Researcher: The target is the zebrafish 8-oxo-dGDP phosphatase NUDT18: MDSQSSILEENLEKILRGEGLEFDSVAEQVDPVTLRKNVCYIVGAVIFNSKEEVLMVQEAKRECYGRWYLPAGRMEECESILEALQREVREEAGIDCQPITLLLVQEQGPRWVRFIFLAEETGGSLKTTAEADDESLQAHWWDRKSPLPLRAHDILSLIDAGLKYRRNPWFPVTQPVDFPCHVVCQRLFLTFISSRADADDRLWLLMSNNNTSHHPRLPIVVSFRTYISKAVSKLIEDCMPSSYISVHIRGILGVQHNGRIPGKTDGICFNTLVLLENTEEGAEIGSPPSLETDCYRWQEVTNQGLKAKIIERIKDGSVLPFQSL

The starting binder is a nanobody: QVQLQESGGGLVQAGGSLRLSCTTSGFKFEWYSMSWFRQAPGEEREFVGAIGGSGRRTDYADSVEGRFTISRDNAKNTFYLQMNSLKTEDTAVYYCARDIWNRSYGLTEESFDYWGQGTQVTVSS

In silico complex, binder last:
């Protein structure tokens, strides 16, 4: 009993700190994804110099030749997400960088994911027109005010997010961690908070019933043919079918990826923070929603220190936004 | 059931001050970051500032930093925008909004699920 609670609490702490967990198993057998065959991962960088000018690259591709964009590109086989970022910034701009935090994860279904980072320059020198190739023509620091022909304007909000982070950083930072995963999925930190006027809030987590393990585990949802953001709603509909459940995906606590073995470790696990609300009139506020399956159960968080950390993360905490395109 | 209602708008001379309120109901106010936006005629909505659920974390657009202050009173389910040193450029309809996410980056319009009706602020020269 105490050792199972201690293991669960340690695992929850790791996720909250951004350390990740070994990828366990999914509810059903799913074939691994393979980079560049059925998934495509993109990295992009927002990098400022001491004058708050942003690093820009001039596109070499025919469709956008001579237009400017952030350093960005596709991940290659056997790379981590961070290695891909550093390679793309070096290839396109000539700059070495150190990632600071993810700013945003974007998706177009479970097959296309873009990771936008804030990073800092650590070395190298700007690519000049003499070094132009099929990756880029050159790189410059842009003052964000002078006219510049952009490939697309979507980067303006990304640059603004980077500026906001620099002025008011949040912690813990969110960076990908080195854990293998064979599918694109989410591990759910799925919370319900019961509130009563005359008592402290009670916090509940949805846990998997896994008879092959001696300790409870967080649910994992695999997104097959739907947007990653919608997979949570599907789980809720299947196990809590009520029109009075409001689902709030607060954001991403962590990203797990390894990429070391093509076709076996090309997946990504997102550790996702979710808040449920029961909006039914007259519903008892002290109880989580009823479950219509024995695959899951509600677990109350009774450790006050851990409860406070989770609640702080819900109220004021840094979570990585997840945008579906 | 979720309701957001702005109040406190009006006409004020440049250099003056004005305080807006947003009164909320129908949800656990202290669990959400809240934001102010504004929209001048013919322009898109512009982020003004945000405040975290506990009130300890704030963020402001560059155009208002140092002049505007956001605060909240969780006991009254209300948050405020104190606007000082007003300029004619501050003329707009001001909206409050509930944030689904608690990061300042997530303050695009897509991260807000409920909006108030707005209150007009007019700054005369």
């Amino acid at each position: 009993m105490d050792s199972q609670s201690s293991i669960l609490e340690e695992n929850l702490e790791k996720i909250l700190r951004g350390e990740g967990l070994e990828f366990d198993s999914v509810a059903e057998q799913v074939d691994p994804v393979t980079l560049r065959k059925n998934v495509c991962y993109i990295v992009g960088a927002v990098i400022f110099n001491s004058k708050e000018e942003v690093l820009m690259v001039q596109e070499a591709k025919r469709e956008c030749y001579g237009r400017w964009y952030l350093p960005a590109g596709r991940m290659e086989e056997c790379e981590s997400i961070l290695e891909a970022l550093q390679r793309e910034v070096r290839e396109e701009a000539g700059i070495d960088c150190q990632p600071i935090t993810l700013l945003l994860v974007q998706e177009q279904g479970p097959r296309w994911v873009r990771f936008i980072f804030l990073a800092e320059e650590t070395g190298g020198s700007l690519k000049t027109t003499a070094e132009a190739d099929d990756e880029s023509l050159q790189a410059h620091w842009w003052d964000r005010k002078s006219p510049l022909p952009l490939r697309a304007h979507d980067i303006l909000s990304l640059i603004d997010a980077g500026l906001k982070y620099r002025r008011n950083p949040w912690f813990p930072v969110t960076q990908p961690v080195d854990f293998p995963c064979h599918v694109v999925c989410q591990r759910l930190f799925l919370t319900f908070i019961s509130s009563r006027a005359d008592a402290d809030d009670r916090l509940w987590l949805l846990m998997s019933n896994n008879n092959t393990s001696h300790h409870p585990r967080l649910p994992i949802v695999v997104s097959f043919r739907t947007y990653i953001s919608k997979a949570v709603s599907k789980l809720i509909e299947d196990c809590m079918p009520s029109s009075y459940i409001s689902v709030h995906i607060r954001g991403i606590l962590g990203v797990q990826h390894n990429g070391r073995i093509p076709g076996k470790t090309d997946g990504i696990c997102f550790n996702t923070l979710v808040l449920l609300e029961n909006t039914e009139e007259g519903a008892e506020i002290g109880s989580p929603p009823s479950l219509e399956t024995d695959c899951y159960r509600w677990q109350e968080v009774t450790n006050q220190g851990l409860k406070a950390k989770i609640i702080e993360r819900i109220k004021d905490g840094s979570v990585l936004p997840f945008q579906s395109l | 059931q979720v309701q957001l209602q702005e109040s406190g708008g009006g006409l004020v001379q440049a250099g003056g001050s004005l305080r807006l309120s947003c009164t909320t109901s129908g949800f656990k106010f202290e669990w959400y970051s809240m934001s102010w936006f504004r929209q001048a005629p013919g322009e898109e909505r512009e982020f003004v500032g945000a405040i975290g659920g506990s009130g300890r974390r704030t963020d402001y657009a560059d155009s208002v930093e140092g002049r505007f202050t956001i605060s909240r009173d969780n006991a009254k389910n209300t948050f405020y925008l104190q606007m000082n040193s007003l300029k004619t450029e501050d003329t707009a309809v001001y909206y409050c909004a509930r944030d689904i996410w608690n990061r300042s980056y997530g303050l695009t319009e897509e991260s807000f699920d409920y909006w108030g009706q707005g209150t007009q602020v007019t700054v005369s020269s």

Where does it sit?

Modeller: Its CDR1 loop lies by target Ile193, Asp201, Arg250 and Lys315, CDR2 by target Asn168 and Asp316, and CDR3 by target Trp170, Arg250 and Pro321. Numbering is sequential along each chain, with no antibody scheme. Every structure and binding effect discussed here is predicted by computation, not measured.

Researcher: What does the replacement N102A do?

Modeller: In CDR3, Asn102 rests against target Arg250 and hydrogen-bonds to the Ile314 backbone. With alanine, predicted affinity is far higher, and this variant becomes the incumbent. Ala102 makes a backbone-to-backbone hydrogen bond with target Arg250 and nestles against Gly317 and Val319. The smaller side chain probably lets the loop settle closer.

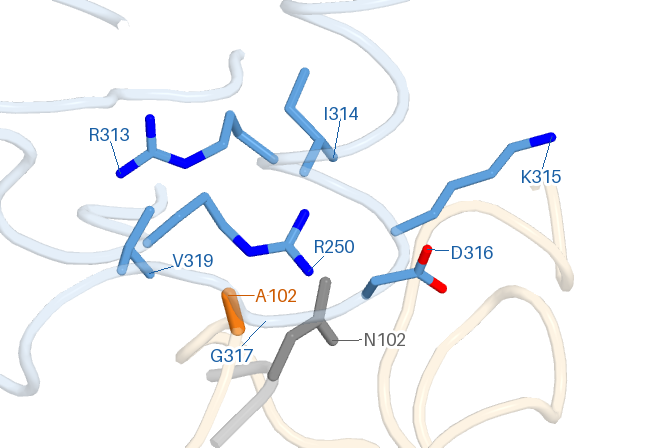
N102A near target Arg250, Gly317 and Val319, with the old side chain gray, the new one orange and target residues blue. Here and below, any dashes link polar atoms that lie close in one sampled model; some don't hold up in repeat predictions, and the text doesn't count them.

Researcher: And R103Y with S111Y?

Modeller: Both are in CDR3, where Arg103 touches target Trp170 and Gly317 and Ser111 has no stable partner. The pair underperforms badly in silico. Tyr103 keeps the same neighbours and Tyr111 hydrogen-bonds to target Gln323, but binder Trp31 loses target Ile311 and Ile314. That lost hydrophobic packing may outweigh the gain.

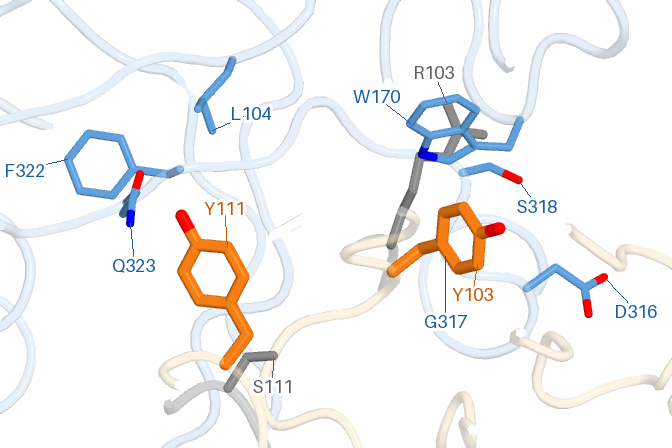
R103Y and S111Y with target Trp170, Gly317 and Gln323.

Researcher: What about W101S with S111F?

Modeller: Trp101 in CDR3 lies against target Pro321, Phe322 and Gln323, while Ser111 is free. Predicted affinity is essentially unchanged, so the incumbent stays. Ser101 hydrogen-bonds to the target's Arg250 backbone and Phe111 covers Gln323, possibly compensating for the missing tryptophan.

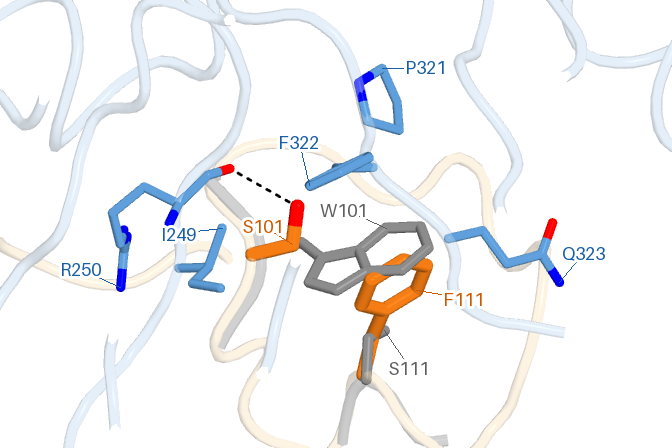
W101S and S111F with target Arg250, Pro321 and Gln323.

Researcher: How does K28M with S111W fare?

Modeller: Lys28 in CDR1 forms a salt bridge with target Asp201; Ser111 again has no partner. By the model, this variant is far less likely to bind. The pose shifts, with Met28 meeting target Glu277 and Trp111 meeting target Leu104 and Pro321. The Asp201 bridge goes, as does one from binder Glu30 to target Lys315. Either replacement could be responsible.

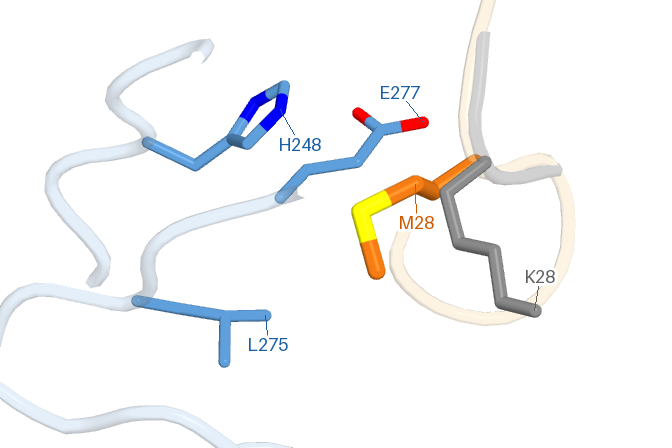
K28M near target His248, Leu275 and Glu277, with the old binder laid onto the new pose.

Researcher: What happens with R56Y and D59E?

Modeller: In CDR2, Arg56 forms salt bridges with target Glu312 and Asp316, and Asp59 touches target Lys164. Predicted affinity is slightly higher, and both replacements join the incumbent. Tyr56 only grazes Asp316 and Glu59 stays against Lys164, while binder Ser54 and Arg57 gain hydrogen bonds to target Asp316 and Ser318, respectively. A small loop adjustment may explain the edge.

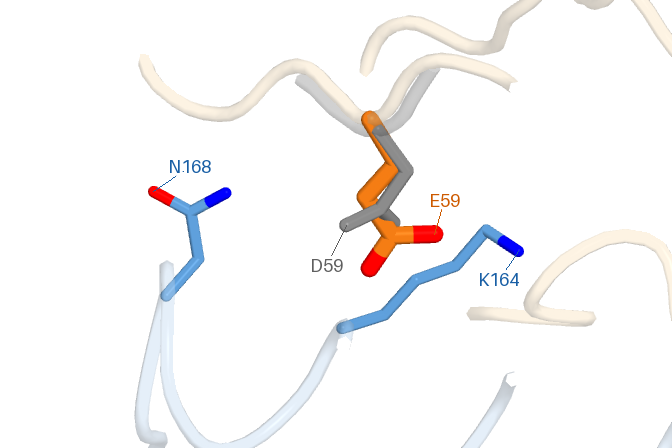
D59E beside target Lys164 and Asn168.

Researcher: And E30W?

Modeller: Glu30 in CDR1 forms a salt bridge with target Lys315 but sits near the like-charged Asp201. The variant heavily underperforms the incumbent in silico. No reliable pose emerges, so new contacts are unknown; a bulky ring may fit poorly between these charges.

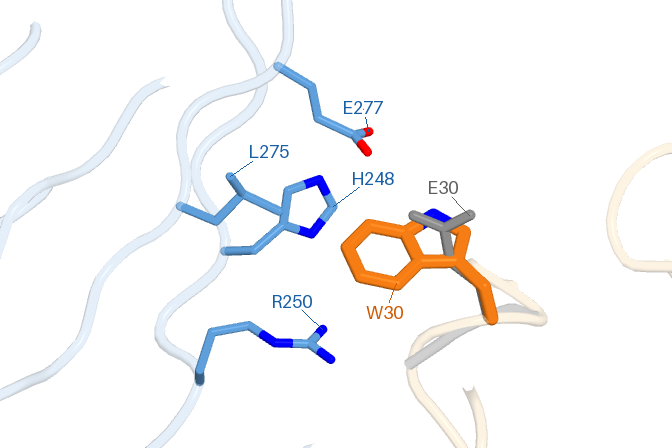
E30W with target His248, Arg250 and Glu277, the old binder overlaid on the new pose.

Researcher: What of W31H with I100Y?

Modeller: Trp31 in CDR1 contacts target Ile193, Asp201, Ile311 and Lys315, and Ile100 in CDR3 contacts target His248. Both hydrogen-bond through their backbones to target Arg250. Predicted affinity is far lower. In a shifted pose, His31 touches target Ser195 and hydrogen-bonds to Asp201, while Tyr100 meets target Glu277. Losing the Arg250 bonds and hydrophobic packing probably hurts, though neither replacement is isolated.

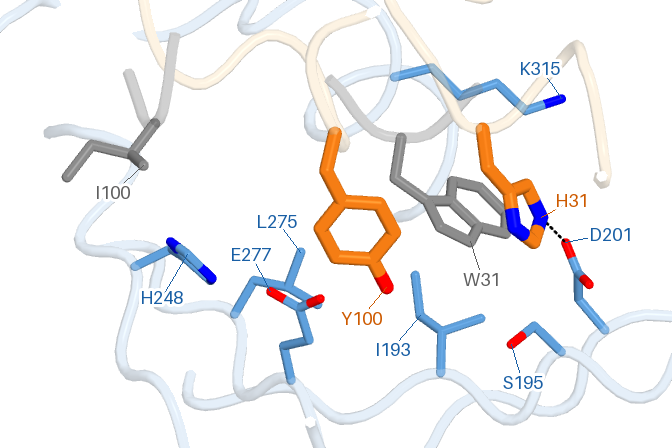
W31H and I100Y with target Ser195, Asp201, His248 and Glu277.

Researcher: And W31V alone?

Modeller: It replaces the same ring that lies against target Ile193 and Ile311. The model rates this variant much less likely to bind. Val31 keeps the backbone bond to target Arg250 and touches Leu275, Ile314 and Lys315, but misses Ile193, Asp201 and Ile311. Valine seems too short to span this patch.

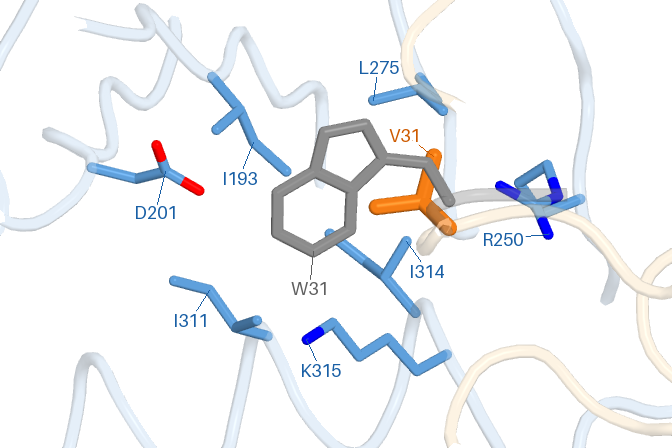
W31V among target Ile193, Leu275, Ile314 and Lys315.

Researcher: How about E30Q with W31Y?

Modeller: Glu30 still pairs with target Lys315 near Asp201, and Trp31 still covers the Ile193 patch. This variant outperforms in silico and becomes the incumbent. Gln30 hydrogen-bonds to Lys315 without bringing a negative charge near Asp201. Tyr31 lies against target Ile193, Ile314 and Lys315 and hydrogen-bonds to Asp201. Reduced repulsion and a ring with a polar tip may both help, but their shares cannot be separated.

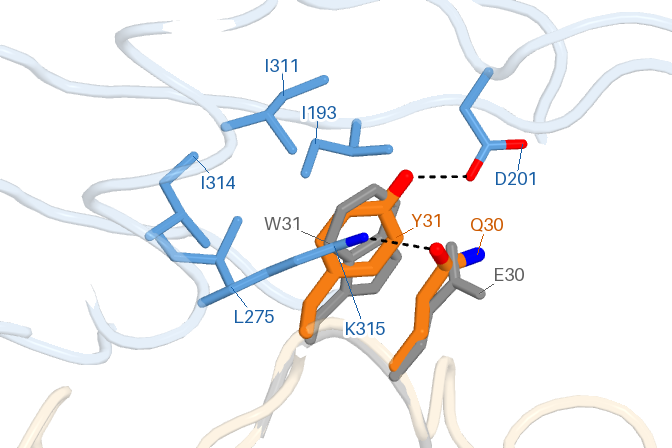
E30Q and W31Y with target Ile193, Asp201 and Lys315.

Researcher: What do R57W and A102Q do?

Modeller: Arg57 in CDR2 hydrogen-bonds to the backbones of target Asn168 and Pro169, and Ala102 to that of Arg250. Predicted affinity is slightly lower, so neither is kept. Trp57 bonds instead to the target backbone at Asp316, and Gln102 at Arg313 and Ile314. These new bonds may not quite repay the lost ones.

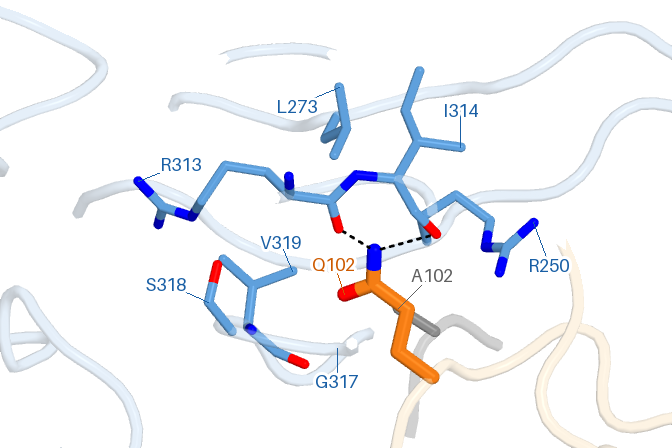
A102Q with target Arg250, Arg313 and Ile314.

Researcher: And G53W?

Modeller: Gly53 in CDR2 shares a backbone-to-backbone hydrogen bond with target Lys315. Binding becomes far less likely, by the model, and the binder cannot be placed with confidence. Such a close backbone approach probably leaves no room for tryptophan.

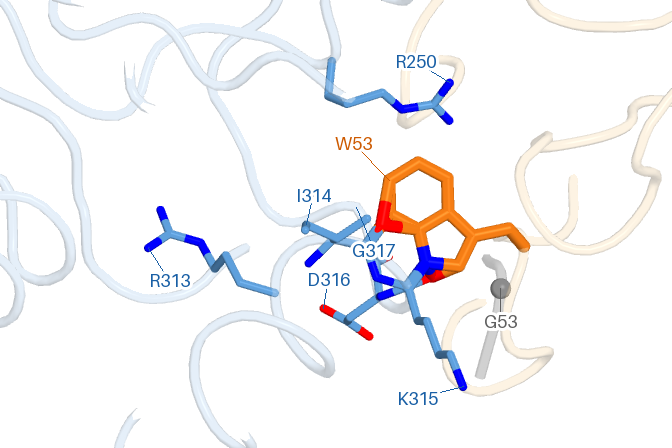
G53W with target Ile314, Lys315 and Asp316.

Researcher: What about G52Q with W101L?

Modeller: Gly52 in CDR2 just brushes target Lys315 and Asp316, and Trp101 covers target Pro321 through Gln323. The variant performs about equally in silico, leaving the incumbent in place. Leu101 makes only glancing contact, while Gln52 settles against target Trp170 and Asp316, perhaps balancing the loss.

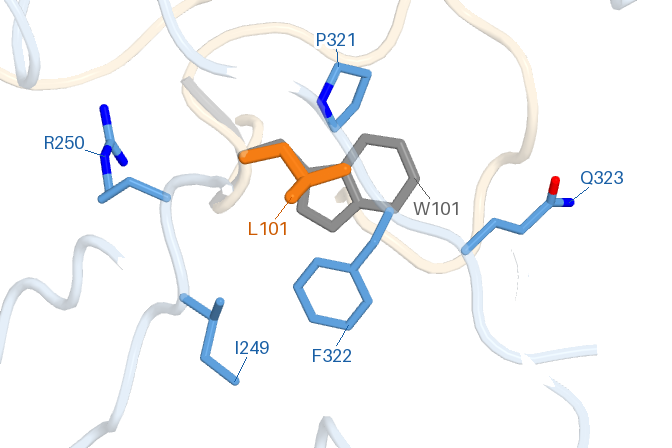
W101L near target Pro321, Phe322 and Gln323.

Researcher: How do R98K and Y105D fare?

Modeller: In CDR3, Arg98 forms a salt bridge with target Glu277, and Tyr105 lies against target Lys164, Trp170 and Pro321. Predicted affinity is much lower, with no trustworthy pose. Putting a small acid on a largely hydrophobic surface is a plausible cause, but the shorter lysine could also matter.

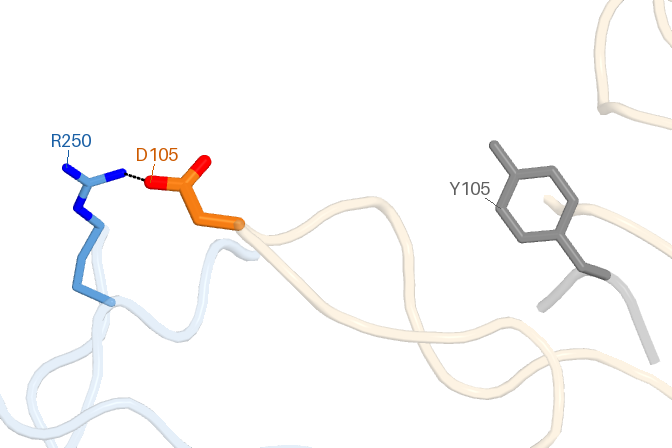
Y105D with target Arg250, the old binder superimposed on the new pose.

Researcher: And Q30E with I100W?

Modeller: Gln30 hydrogen-bonds to target Lys315, and Ile100 leans on target His248. The pair underperforms in silico by a wide margin. Glu30 regains its salt bridge, and Trp100 hydrogen-bonds to target His248 and the Val247 backbone. However, binder Tyr32 loses its bond to His248 and its contact with target Leu275. Tryptophan may crowd it, though the restored charge could contribute.

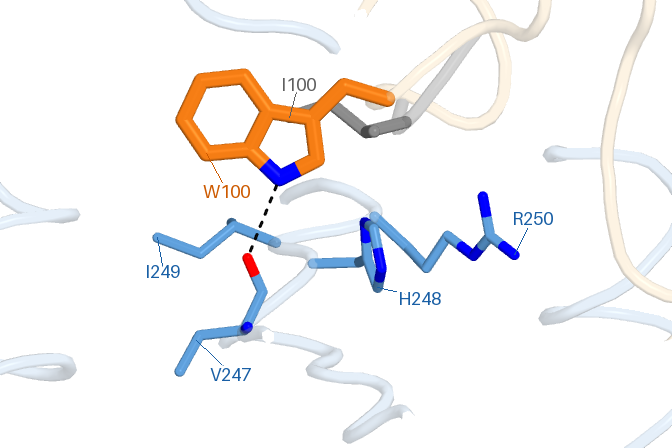
I100W beside target Val247, His248 and Arg250.

Researcher: Which design comes out best overall?

Modeller: The one carrying E30Q, W31Y, R56Y, D59E and N102A. Its interface is confidently modelled, and its predicted affinity is far higher than the start's: QVQLQESGGGLVQAGGSLRLSCTTSGFKFQYYSMSWFRQAPGEEREFVGAIGGSGYRTEYADSVEGRFTISRDNAKNTFYLQMNSLKTEDTAVYYCARDIWARSYGLTEESFDYWGQGTQVTVSS

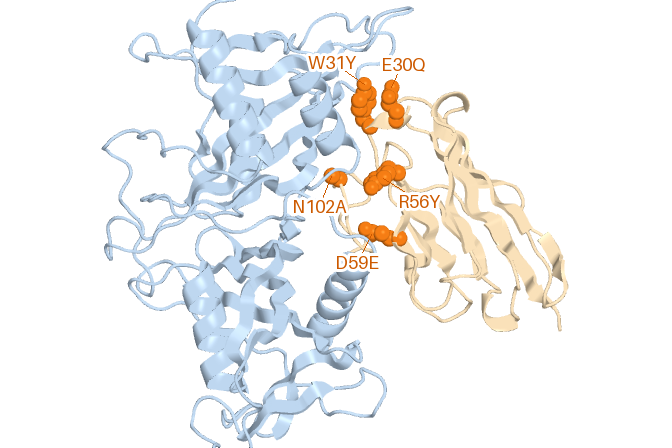
The final complex, with the target pale blue, the binder pale orange and side chains that differ from the start as orange spheres.

Researcher: What does this target want from a binder?

Modeller: The predictions favor small residues where the backbones meet: binder Ala102 against target Arg250, the clearest single gain, and binder Gly53 against target Lys315. At binder position 31 they favor a large aromatic reaching target Ile193 and Asp201, with tyrosine beside a neutral Gln30 doing best. Binder Tyr56 and Glu59 together add a little.

They also favor keeping binder Lys28, Arg98, Ile100, Arg103 and Tyr105, although that evidence comes from paired replacements. Binder Trp101 appears more negotiable. They disfavor tryptophan at 30 or 53 and valine at 31, and no variant with an aromatic at 100 or 111 comes out ahead. Added contacts seem to help little when they disturb the way CDR1 sits.